Interviewer: The target is a DUF4907 domain-containing protein from Chitinophagales, possibly a single domain of it: MKKNLLLITILLLVTAIKISGQNVQGSSQVNTQSKLTYKIINSPYNTYGYDVYADGKLLIHQTSIPAMQGNKGFAAKTNAARVAELVIEKLHKGIMPPTITKEELQKLKVIP

The starting nanobody is: QVQLVESGGGLVQTGGSLRLSCAASGRTSSIRIMGWFRQAPGKEREFVSSINLDNGLAFYANSVKGRFTISRDNAKNTVYLQMNSLKAEDTAVYYCAAKDSKGFFGLGGNGKEYWGQGTQVTVSS

Predicted complex (target, then binder):
């Protein structure tokens, strides 16, 4: 009797938790051990942006220069790459969001 | 235009749990990322968690990792934040946010960011 009551109580608690969780789709988590990669992409006006991937899944699709208005990307692929690398560095450090400031862009010499 | 409505906030004791919901309505087909931010009195708004609606990838602030879980129901245009092992420092107004591009929050550029009105979470000892 004691084991059966305990098993029923545990089953009901587990069932309630699973039913609540099974009403929704779970998520995969990016962590500090995730393999982060990037690719340079084309953007409007013959400019460049970047895509960042976590373990092969698209994480960030950035067509424009961070911290600036508009849809214009970087003038050179190497500029986009430097910023993509900084974003990845911030993600590995757990900095969220991986915000890029205008001062950081100027320090990297990726904008005029 | 997108509207975000949060629910599920309230008063809870330390160690307790709450589940927040954020329902999106309007032109939701363009929304690619949803997430949660929070703001305690006298502090700047800070990132809590986000989820990519296409592939399910999630991010968590270090302060909530292992305690909070974000999830989605794409059929209902709704995301949830399960908050466990709540601490006094989790006390804040929690805001749902959405972005209509595959960029990311706080990176600027193209894509609009939408914000809910917020729901209060108070954790008492």
């Amino acid at each position: 009797m004691k084991k059966n009551l305990l098993l029923i109580t545990i089953l009901l608690l587990v069932t309630a938790i699973k039913i609540s969780g099974q009403n929704v789709q779970g998520s995969s988590q990016v962590n500090t051990q995730s393999k982060l990669t990037y690719k340079i992409i084309n953007s409007p006006y013959n400019t460049y942006g970047y895509d960042v991937y976590a373990d092969g899944k698209l994480l960030i699709h950035q067509t424009s220069i961070p911290a600036m208005q508009g849809n214009k990307g970087f003038a050179a692929k190497t500029n986009a790459a430097r910023v993509a690398e900084l974003v990845i560095e911030k993600l590995h450090k757990g900095i969220m969001p991986p915000t890029i400031t205008k001062e950081e862009l100027q320090k990297l010499k990726v904008i005029p | 235009q997108v509207q975000l409505v949060e629910s599920g906030g309230g008063l809870v004791q330390t160690g307790g749990s709450l589940r927040l919901s954020c329902a999106a309505s309007g032109r939701t087909s363009s929304i690619r990322i949803m997430g949660w931010f929070r703001q305690a009195p006298g502090k700047e708004r800070e990132f809590v968690s986000s989820i990519n609606l296409d592939n399910g990838l999630a991010f968590y602030a270090n302060s909530v990792k292992g305690r909070f879980t974000i999830s989605r129901d794409n059929a209902k245009n709704t995301v949830y934040l399960q908050m466990n092992s709540l601490k006094a420092e989790d006390t804040a107004v929690y805001y749902c946010a959405a972005k209509d591009s595959k960029g990311f929050f706080g990176l600027g550029g193209n894509g609009k960011e939408y914000w809910g009105q917020g729901t209060q979470v108070t954790v008492s000892s």

Designer: Every structure and binding outcome here is computed, not measured.

Interviewer: The first trial is L107G in CDR3, numbering sequentially along each chain. What happens?

Designer: Computed binding goes down. The binder's Leu107 rests against the target's Ile60 and Thr99 and forms a backbone hydrogen bond with its Ala67. With glycine, no reliable pose emerges. Removing the side chain probably costs packing and loosens the loop. The starting design remains the parent.

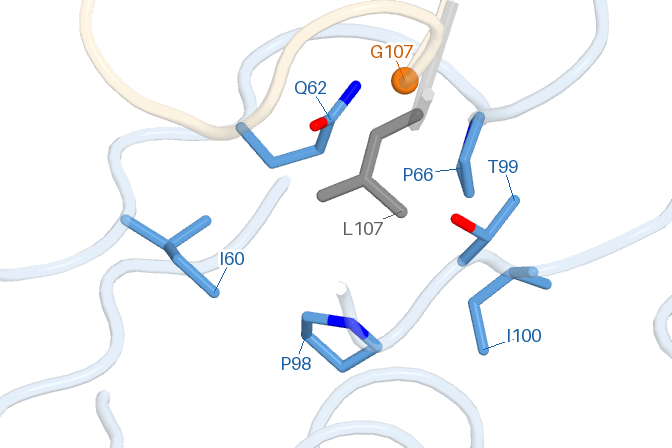
L107G near the target's Ile60 and Thr99, with the old side chain gray, the new one orange and target residues blue. Throughout, dashed lines are the polar contacts of just the one model drawn; only those that persist from model to model count as bonds in the text.

Interviewer: What about K102Y, in the same loop?

Designer: Predicted affinity increases. Like lysine, tyrosine touches the target's His61 and pairs with its backbone, but it also reaches the target's Leu58, plausibly because a broad ring covers more of that strand. The binder's Gly103 shifts its backbone bond from the target's His61 to Leu59. This becomes the parent.

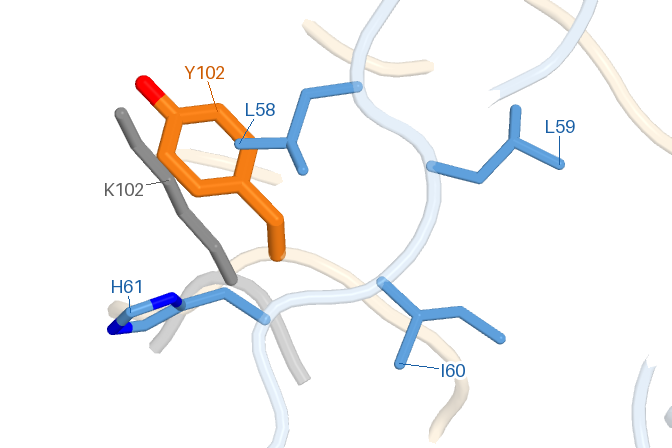
K102Y beside the target's Leu58 and His61.

Interviewer: And F104K?

Designer: It ranks far worse, with no dependable placement on the target. The binder's Phe104 sits among the target's Ile60, Leu91, Met96, Pro97 and Pro98. That patch is nonpolar, so a lysine would presumably have to bury its charge without a partner.

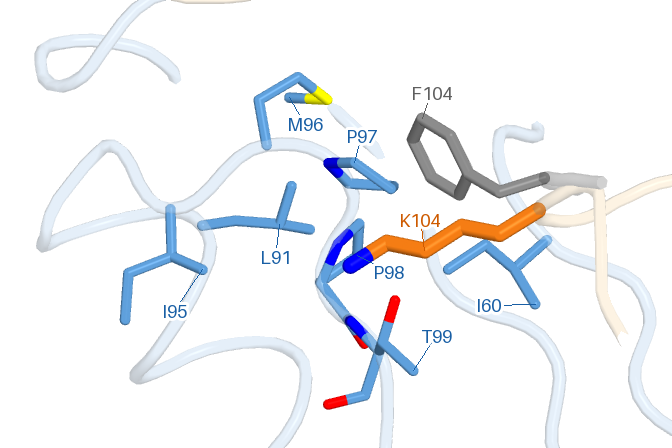
F104K laid onto the earlier design's pose, near the target's Ile60, Leu91, Met96, Pro97 and Pro98.

Interviewer: Over in CDR2, how does N55L fare?

Designer: Computed binding is about the same, so the parent stays. Leucine keeps asparagine's contact with the target's Lys57 but cannot hydrogen bond to the backbone of neighboring Leu58. That bond appears dispensable here, or its loss is offset.

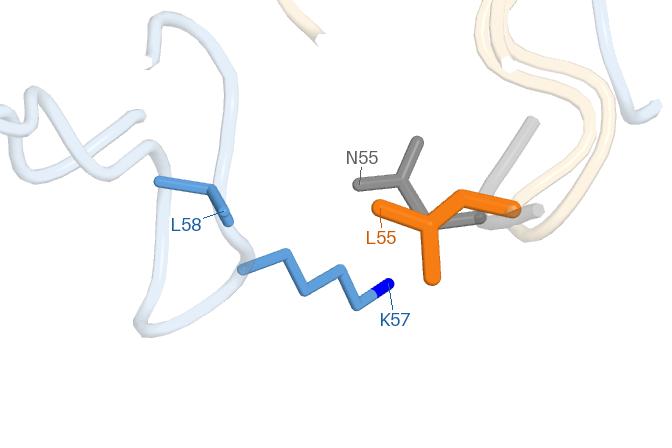
N55L next to the target's Lys57 and Leu58.

Interviewer: Next is N52F+G103F, a replacement in CDR2 and one in CDR3.

Designer: The pair is much less likely to bind, by the model. In the parent, the binder's Asn52 and Gly103 hydrogen bond to the target's backbone at Leu58 and Leu59, respectively. The variant finds no convincing pose. The rings may crowd that strand, though I cannot separate their effects.

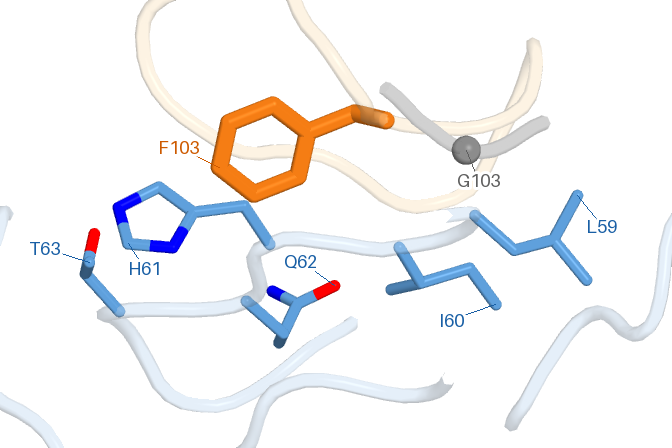
G103F beside the target's strand from Leu59 to Gln62.

Interviewer: What does G103S+F104M do?

Designer: Predicted affinity decreases sharply. Serine loses glycine's backbone bond to the target's Leu59 and only grazes its His61 and Gln62. Methionine makes no lasting contact, and the binder's Tyr102 loses its backbone pairing too. This stretch of CDR3 seems to come loose, and either replacement could be responsible.

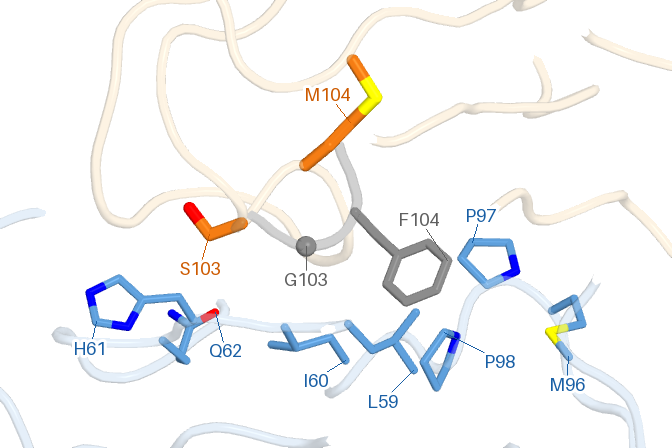
G103S+F104M near the target's Leu59 to Gln62 and Met96 to Pro98.

Interviewer: And F104M alone?

Designer: That also ranks far worse, so it needs no help from serine. Methionine still touches the target's Ile60, Pro97 and Pro98, but misses Leu91 and Met96, and the binder's Gly103 loses its backbone bond. Being nonpolar seems insufficient here, and phenylalanine's flat, rigid ring probably helps seat the loop.

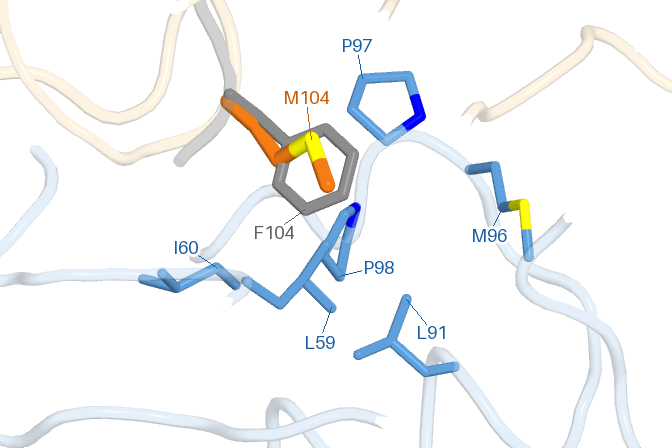
F104M among the target's Ile60, Leu91, Met96, Pro97 and Pro98.

Interviewer: How does L107Q compare with the parent?

Designer: Computed binding goes up substantially, making this the new parent. Leucine's backbone bond to the target's Ala67 disappears. Glutamine instead lies against the target's Pro66 and Thr99, bonds through its own backbone to Gln62, and reaches the backbone of Ile100 with its amide. The site seems to reward a side chain that packs along its length and ends in a hydrogen-bonding group, which glycine cannot supply.

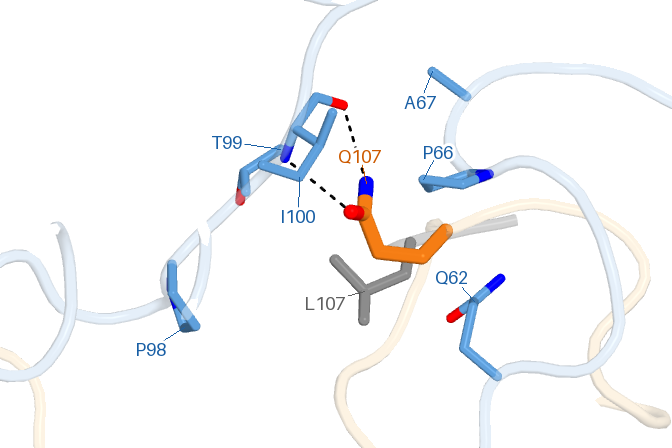
L107Q among the target's Gln62, Pro66, Thr99 and Ile100.

Interviewer: Back in CDR2, what comes of A58T+F59M?

Designer: The pair is predicted to bind better and is carried forward. Threonine keeps alanine's backbone pairing with the target's Ser28 and extends it to Val30. Methionine retains phenylalanine's contacts with the target's Val30 and Met96, while trading Leu59 for Pro97 and Pro98. Threonine suits an extended backbone and methionine can bend to fit, so either or both may contribute.

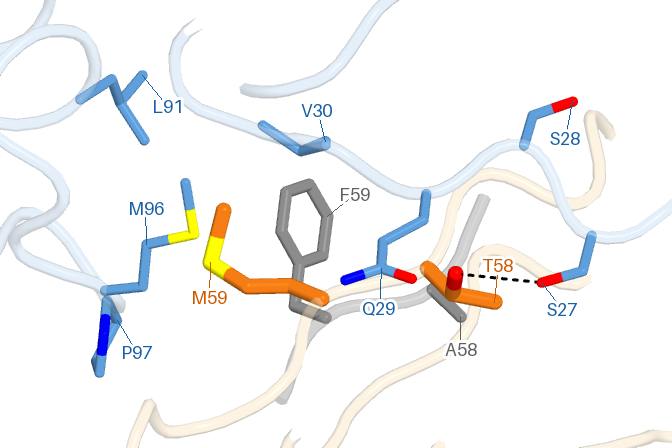
A58T+F59M near the target's Ser28, Val30, Met96 and Pro97.

Interviewer: What about the adjacent pair, G56T+L57N?

Designer: Computed binding drops steeply. The binder's position 56 hardly meets the target with either residue. Its Leu57, however, nestles among the target's Ser28, Val30, Ala54, Lys57 and Leu59, whereas asparagine keeps only Val30 and Lys57. Lost nonpolar packing is a likely cause, although replacing glycine could also strain the turn.

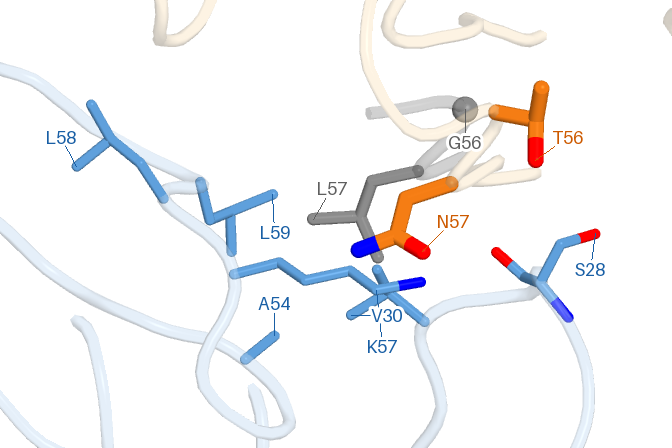
G56T+L57N near the target's Ser28, Val30, Ala54, Lys57 and Leu59.

Interviewer: Then L57A+G108T, spanning both loops?

Designer: It is predicted to bind much worse. Alanine merely brushes the target's Ser28 and Val30, and the binder's Met59 slips off the target's Pro97 and Pro98. In CDR3, threonine gains packing and a backbone bond with the target's Ala67, which glycine scarcely reached. I suspect the space leucine leaves empty, but neither replacement is tested alone.

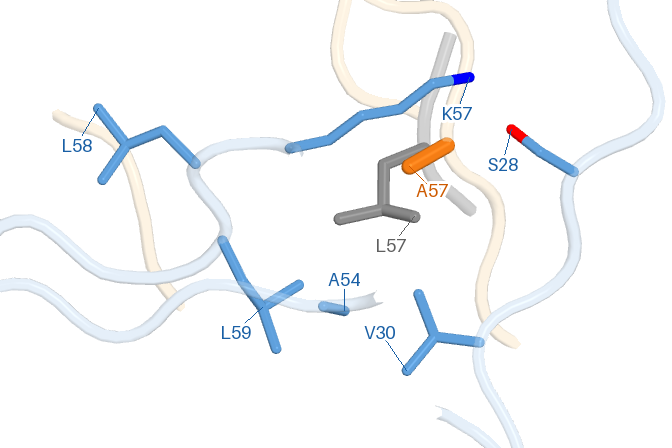
L57A near the target's Ser28, Val30, Ala54 and Leu59.

Interviewer: How does G103D+G108L rank?

Designer: Far worse than the parent. Leucine adds contact with the target's Ala67, Met68 and Gln69, but aspartate loses glycine's backbone bond to its Leu59. The binder's Tyr102 and Gln107 also lose their bonds to the target's His61 and Gln62. Disrupted strand pairing may outweigh the added packing.

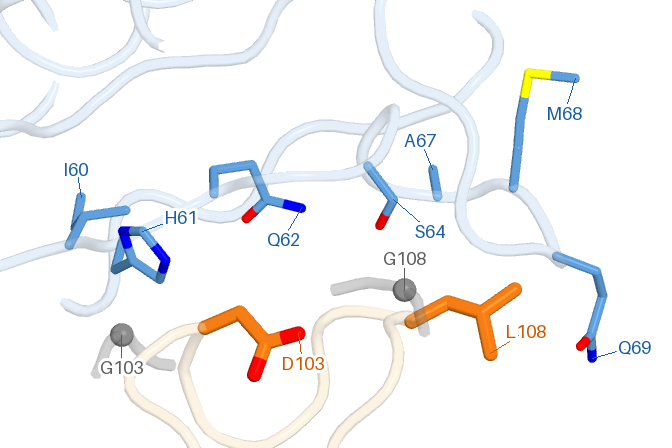
G103D+G108L near the target's His61, Gln62 and Ala67 to Gln69.

Interviewer: What happens with G103L by itself?

Designer: Predicted affinity decreases. Leucine touches the target's Gln62, but the backbone bond to its Leu59 goes, and the binder's Phe104 loses contact with the target's Leu59 and Ile60. With this replacement isolated, I infer that glycine lets the loop lie close to the strand and a side chain displaces it.

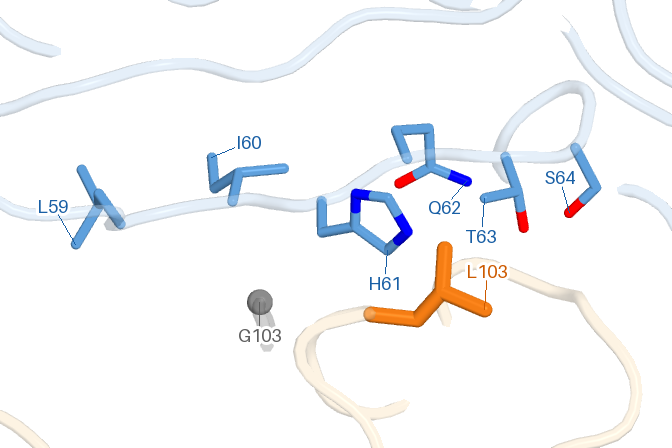
G103L beside the target's Leu59, Ile60 and Gln62.

Interviewer: And T58F in CDR2?

Designer: It ranks about level with the parent, which stays. Phenylalanine preserves threonine's backbone bonds to the target's Ser28 and Val30 and adds packing along Ser27 to Gln29. Those polar loop residues may offer a ring little reward, and the backbone pairing appears to matter more.

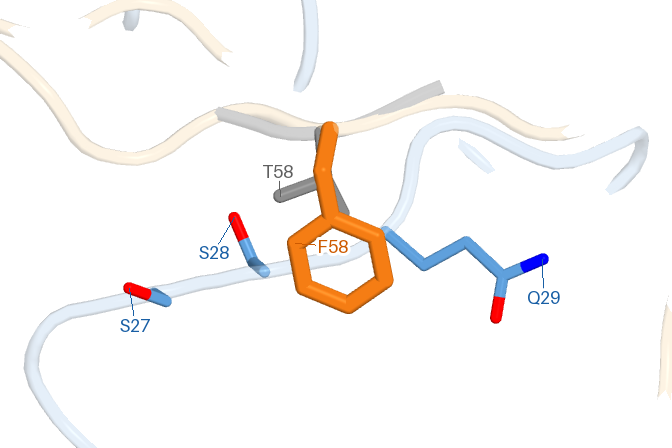
T58F alongside the target's Ser27, Ser28 and Gln29.

Interviewer: What does N110H do in CDR3?

Designer: Predicted affinity is essentially unchanged, and the replacement is not kept. Asparagine touches the target's Gln62 and hydrogen bonds to its Thr63, while histidine only skims Thr63. Those polar contacts probably contribute little, perhaps because water can substitute for them.

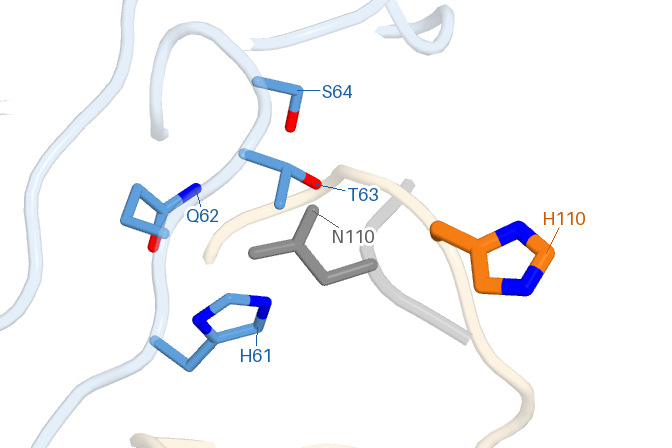
N110H near the target's Gln62 and Thr63.

Interviewer: How about L57Q+Y102H?

Designer: That design is less likely to bind, by the model. Of leucine's partners on the target, glutamine keeps only Val30, and the binder's Asn55 loses its hydrogen bonds. Histidine keeps tyrosine's contact with the target's Leu58 and the backbone bond to His61, but no longer packs against His61. Both sites lose packing, so either could explain the decline.

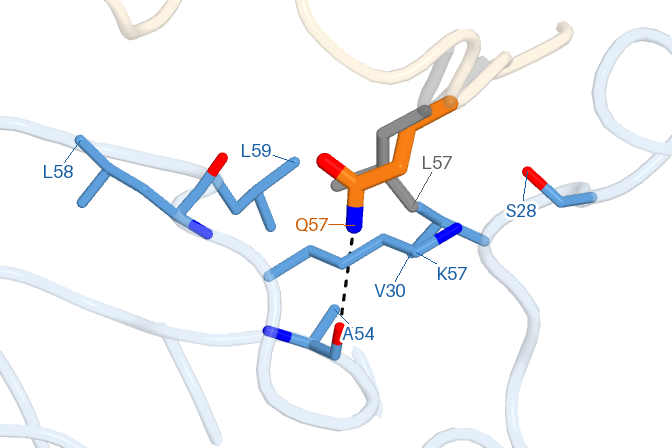
L57Q near the target's Val30, Ala54, Lys57 and Leu59.

Interviewer: And N55D+G109I?

Designer: Computed binding goes down. Aspartate still touches the target's Lys57 but loses asparagine's hydrogen bonds to Lys57 and Leu58. In CDR3, isoleucine gains a bond to the target's Ser64 and contact with Gly70, where glycine was barely engaged. Since N55L was tolerated in an earlier parent, these contacts do not clearly explain the result.

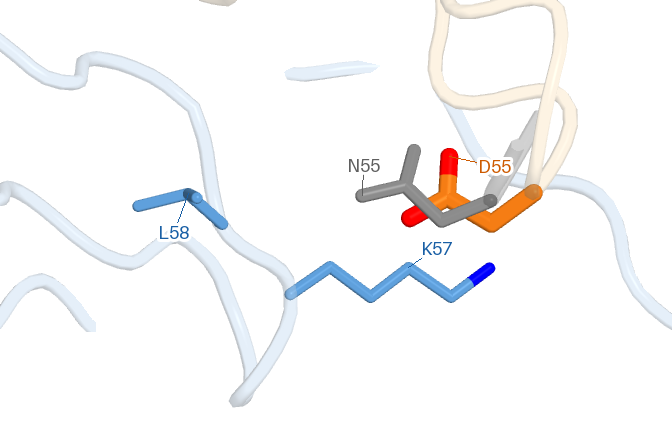
N55D beside the target's Lys57 and Leu58.

Interviewer: What is the outcome for N55I+G103W?

Designer: Predicted affinity falls a long way. Isoleucine keeps only the packing against the target's Lys57. Tryptophan leans on the target's His61 and Gln62, but position 103 loses its backbone bond to that strand, as does the binder's Tyr102. The earlier single replacements make tryptophan the likelier cause, though this pair cannot prove it.

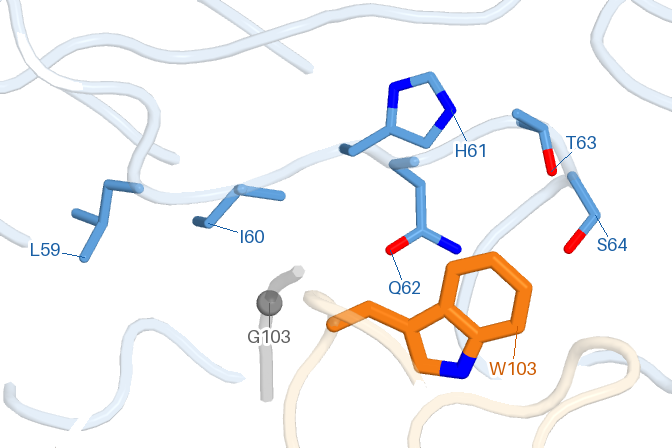
G103W against the target's His61 and Gln62.

Interviewer: What about G103Y+F104Y?

Designer: It is predicted to bind far worse. Tyr103 packs along the target's His61 to Thr63 and hydrogen bonds to Thr63 and Ser64, yet loses glycine's backbone bond to Leu59. Tyr104 keeps the target's Leu59, Ile60 and Pro97 but misses Pro98. The new contacts apparently cannot make up for a displaced backbone, a hydroxyl in a nonpolar patch, or both.

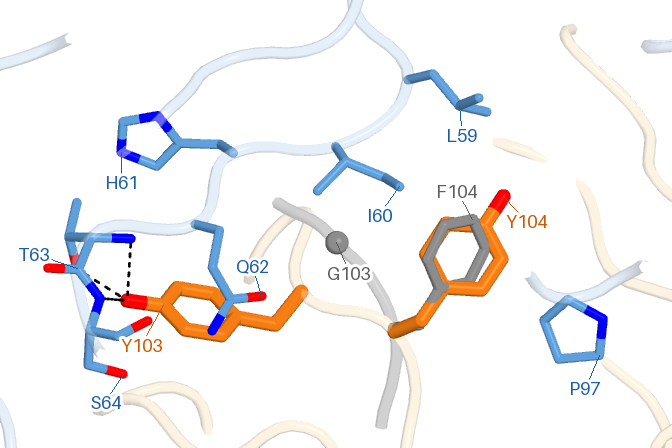
G103Y+F104Y near the target's Leu59 to Ser64 and Pro97.

Interviewer: Which design is best overall?

Designer: The one carrying A58T+F59M+K102Y+L107Q, which ranks far better than the start and has a confidently predicted interface: QVQLVESGGGLVQTGGSLRLSCAASGRTSSIRIMGWFRQAPGKEREFVSSINLDNGLTMYANSVKGRFTISRDNAKNTVYLQMNSLKAEDTAVYYCAAKDSYGFFGQGGNGKEYWGQGTQVTVSS

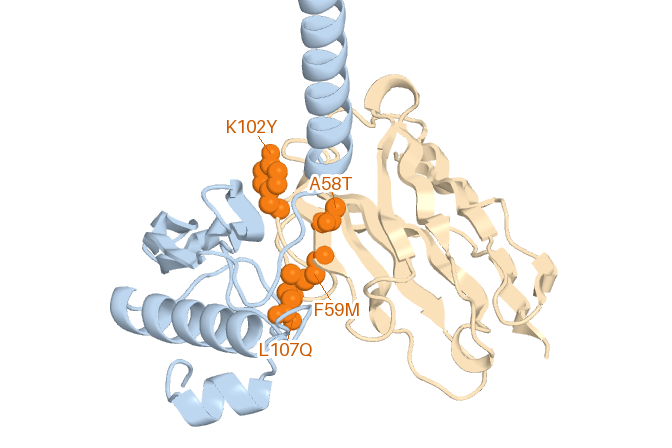
The final complex, with the target pale blue, the binder pale orange and side chains that differ from the start as orange spheres.

Interviewer: So what does this target want from a binder?

Designer: The predictions favor a CDR3 lying close along the target's strand from Leu58 to Gln62. In the binder, that means tyrosine at 102 to cover the strand, glycine at 103 to allow backbone pairing, and phenylalanine at 104 against the target's Ile60, Pro97 and Pro98. At 107 they favor glutamine, which packs and also reaches the backbone of the target's Ile100.

In CDR2, they favor keeping the binder's Leu57 against the target's Val30, Ala54 and Leu59, although its replacements all come paired with others. Thr58 and Met59 are favored together, combining backbone pairing with nonpolar packing. The binder's positions 55, 58 and 110 each tolerate a replacement without a predicted gain.

The predictions argue against any tested side chain at the binder's 103, lysine or methionine at 104, glycine at 107, and probably small or polar residues at 57. Extra contacts elsewhere do not rescue computed binding when the central backbone pairing or nonpolar packing is lost.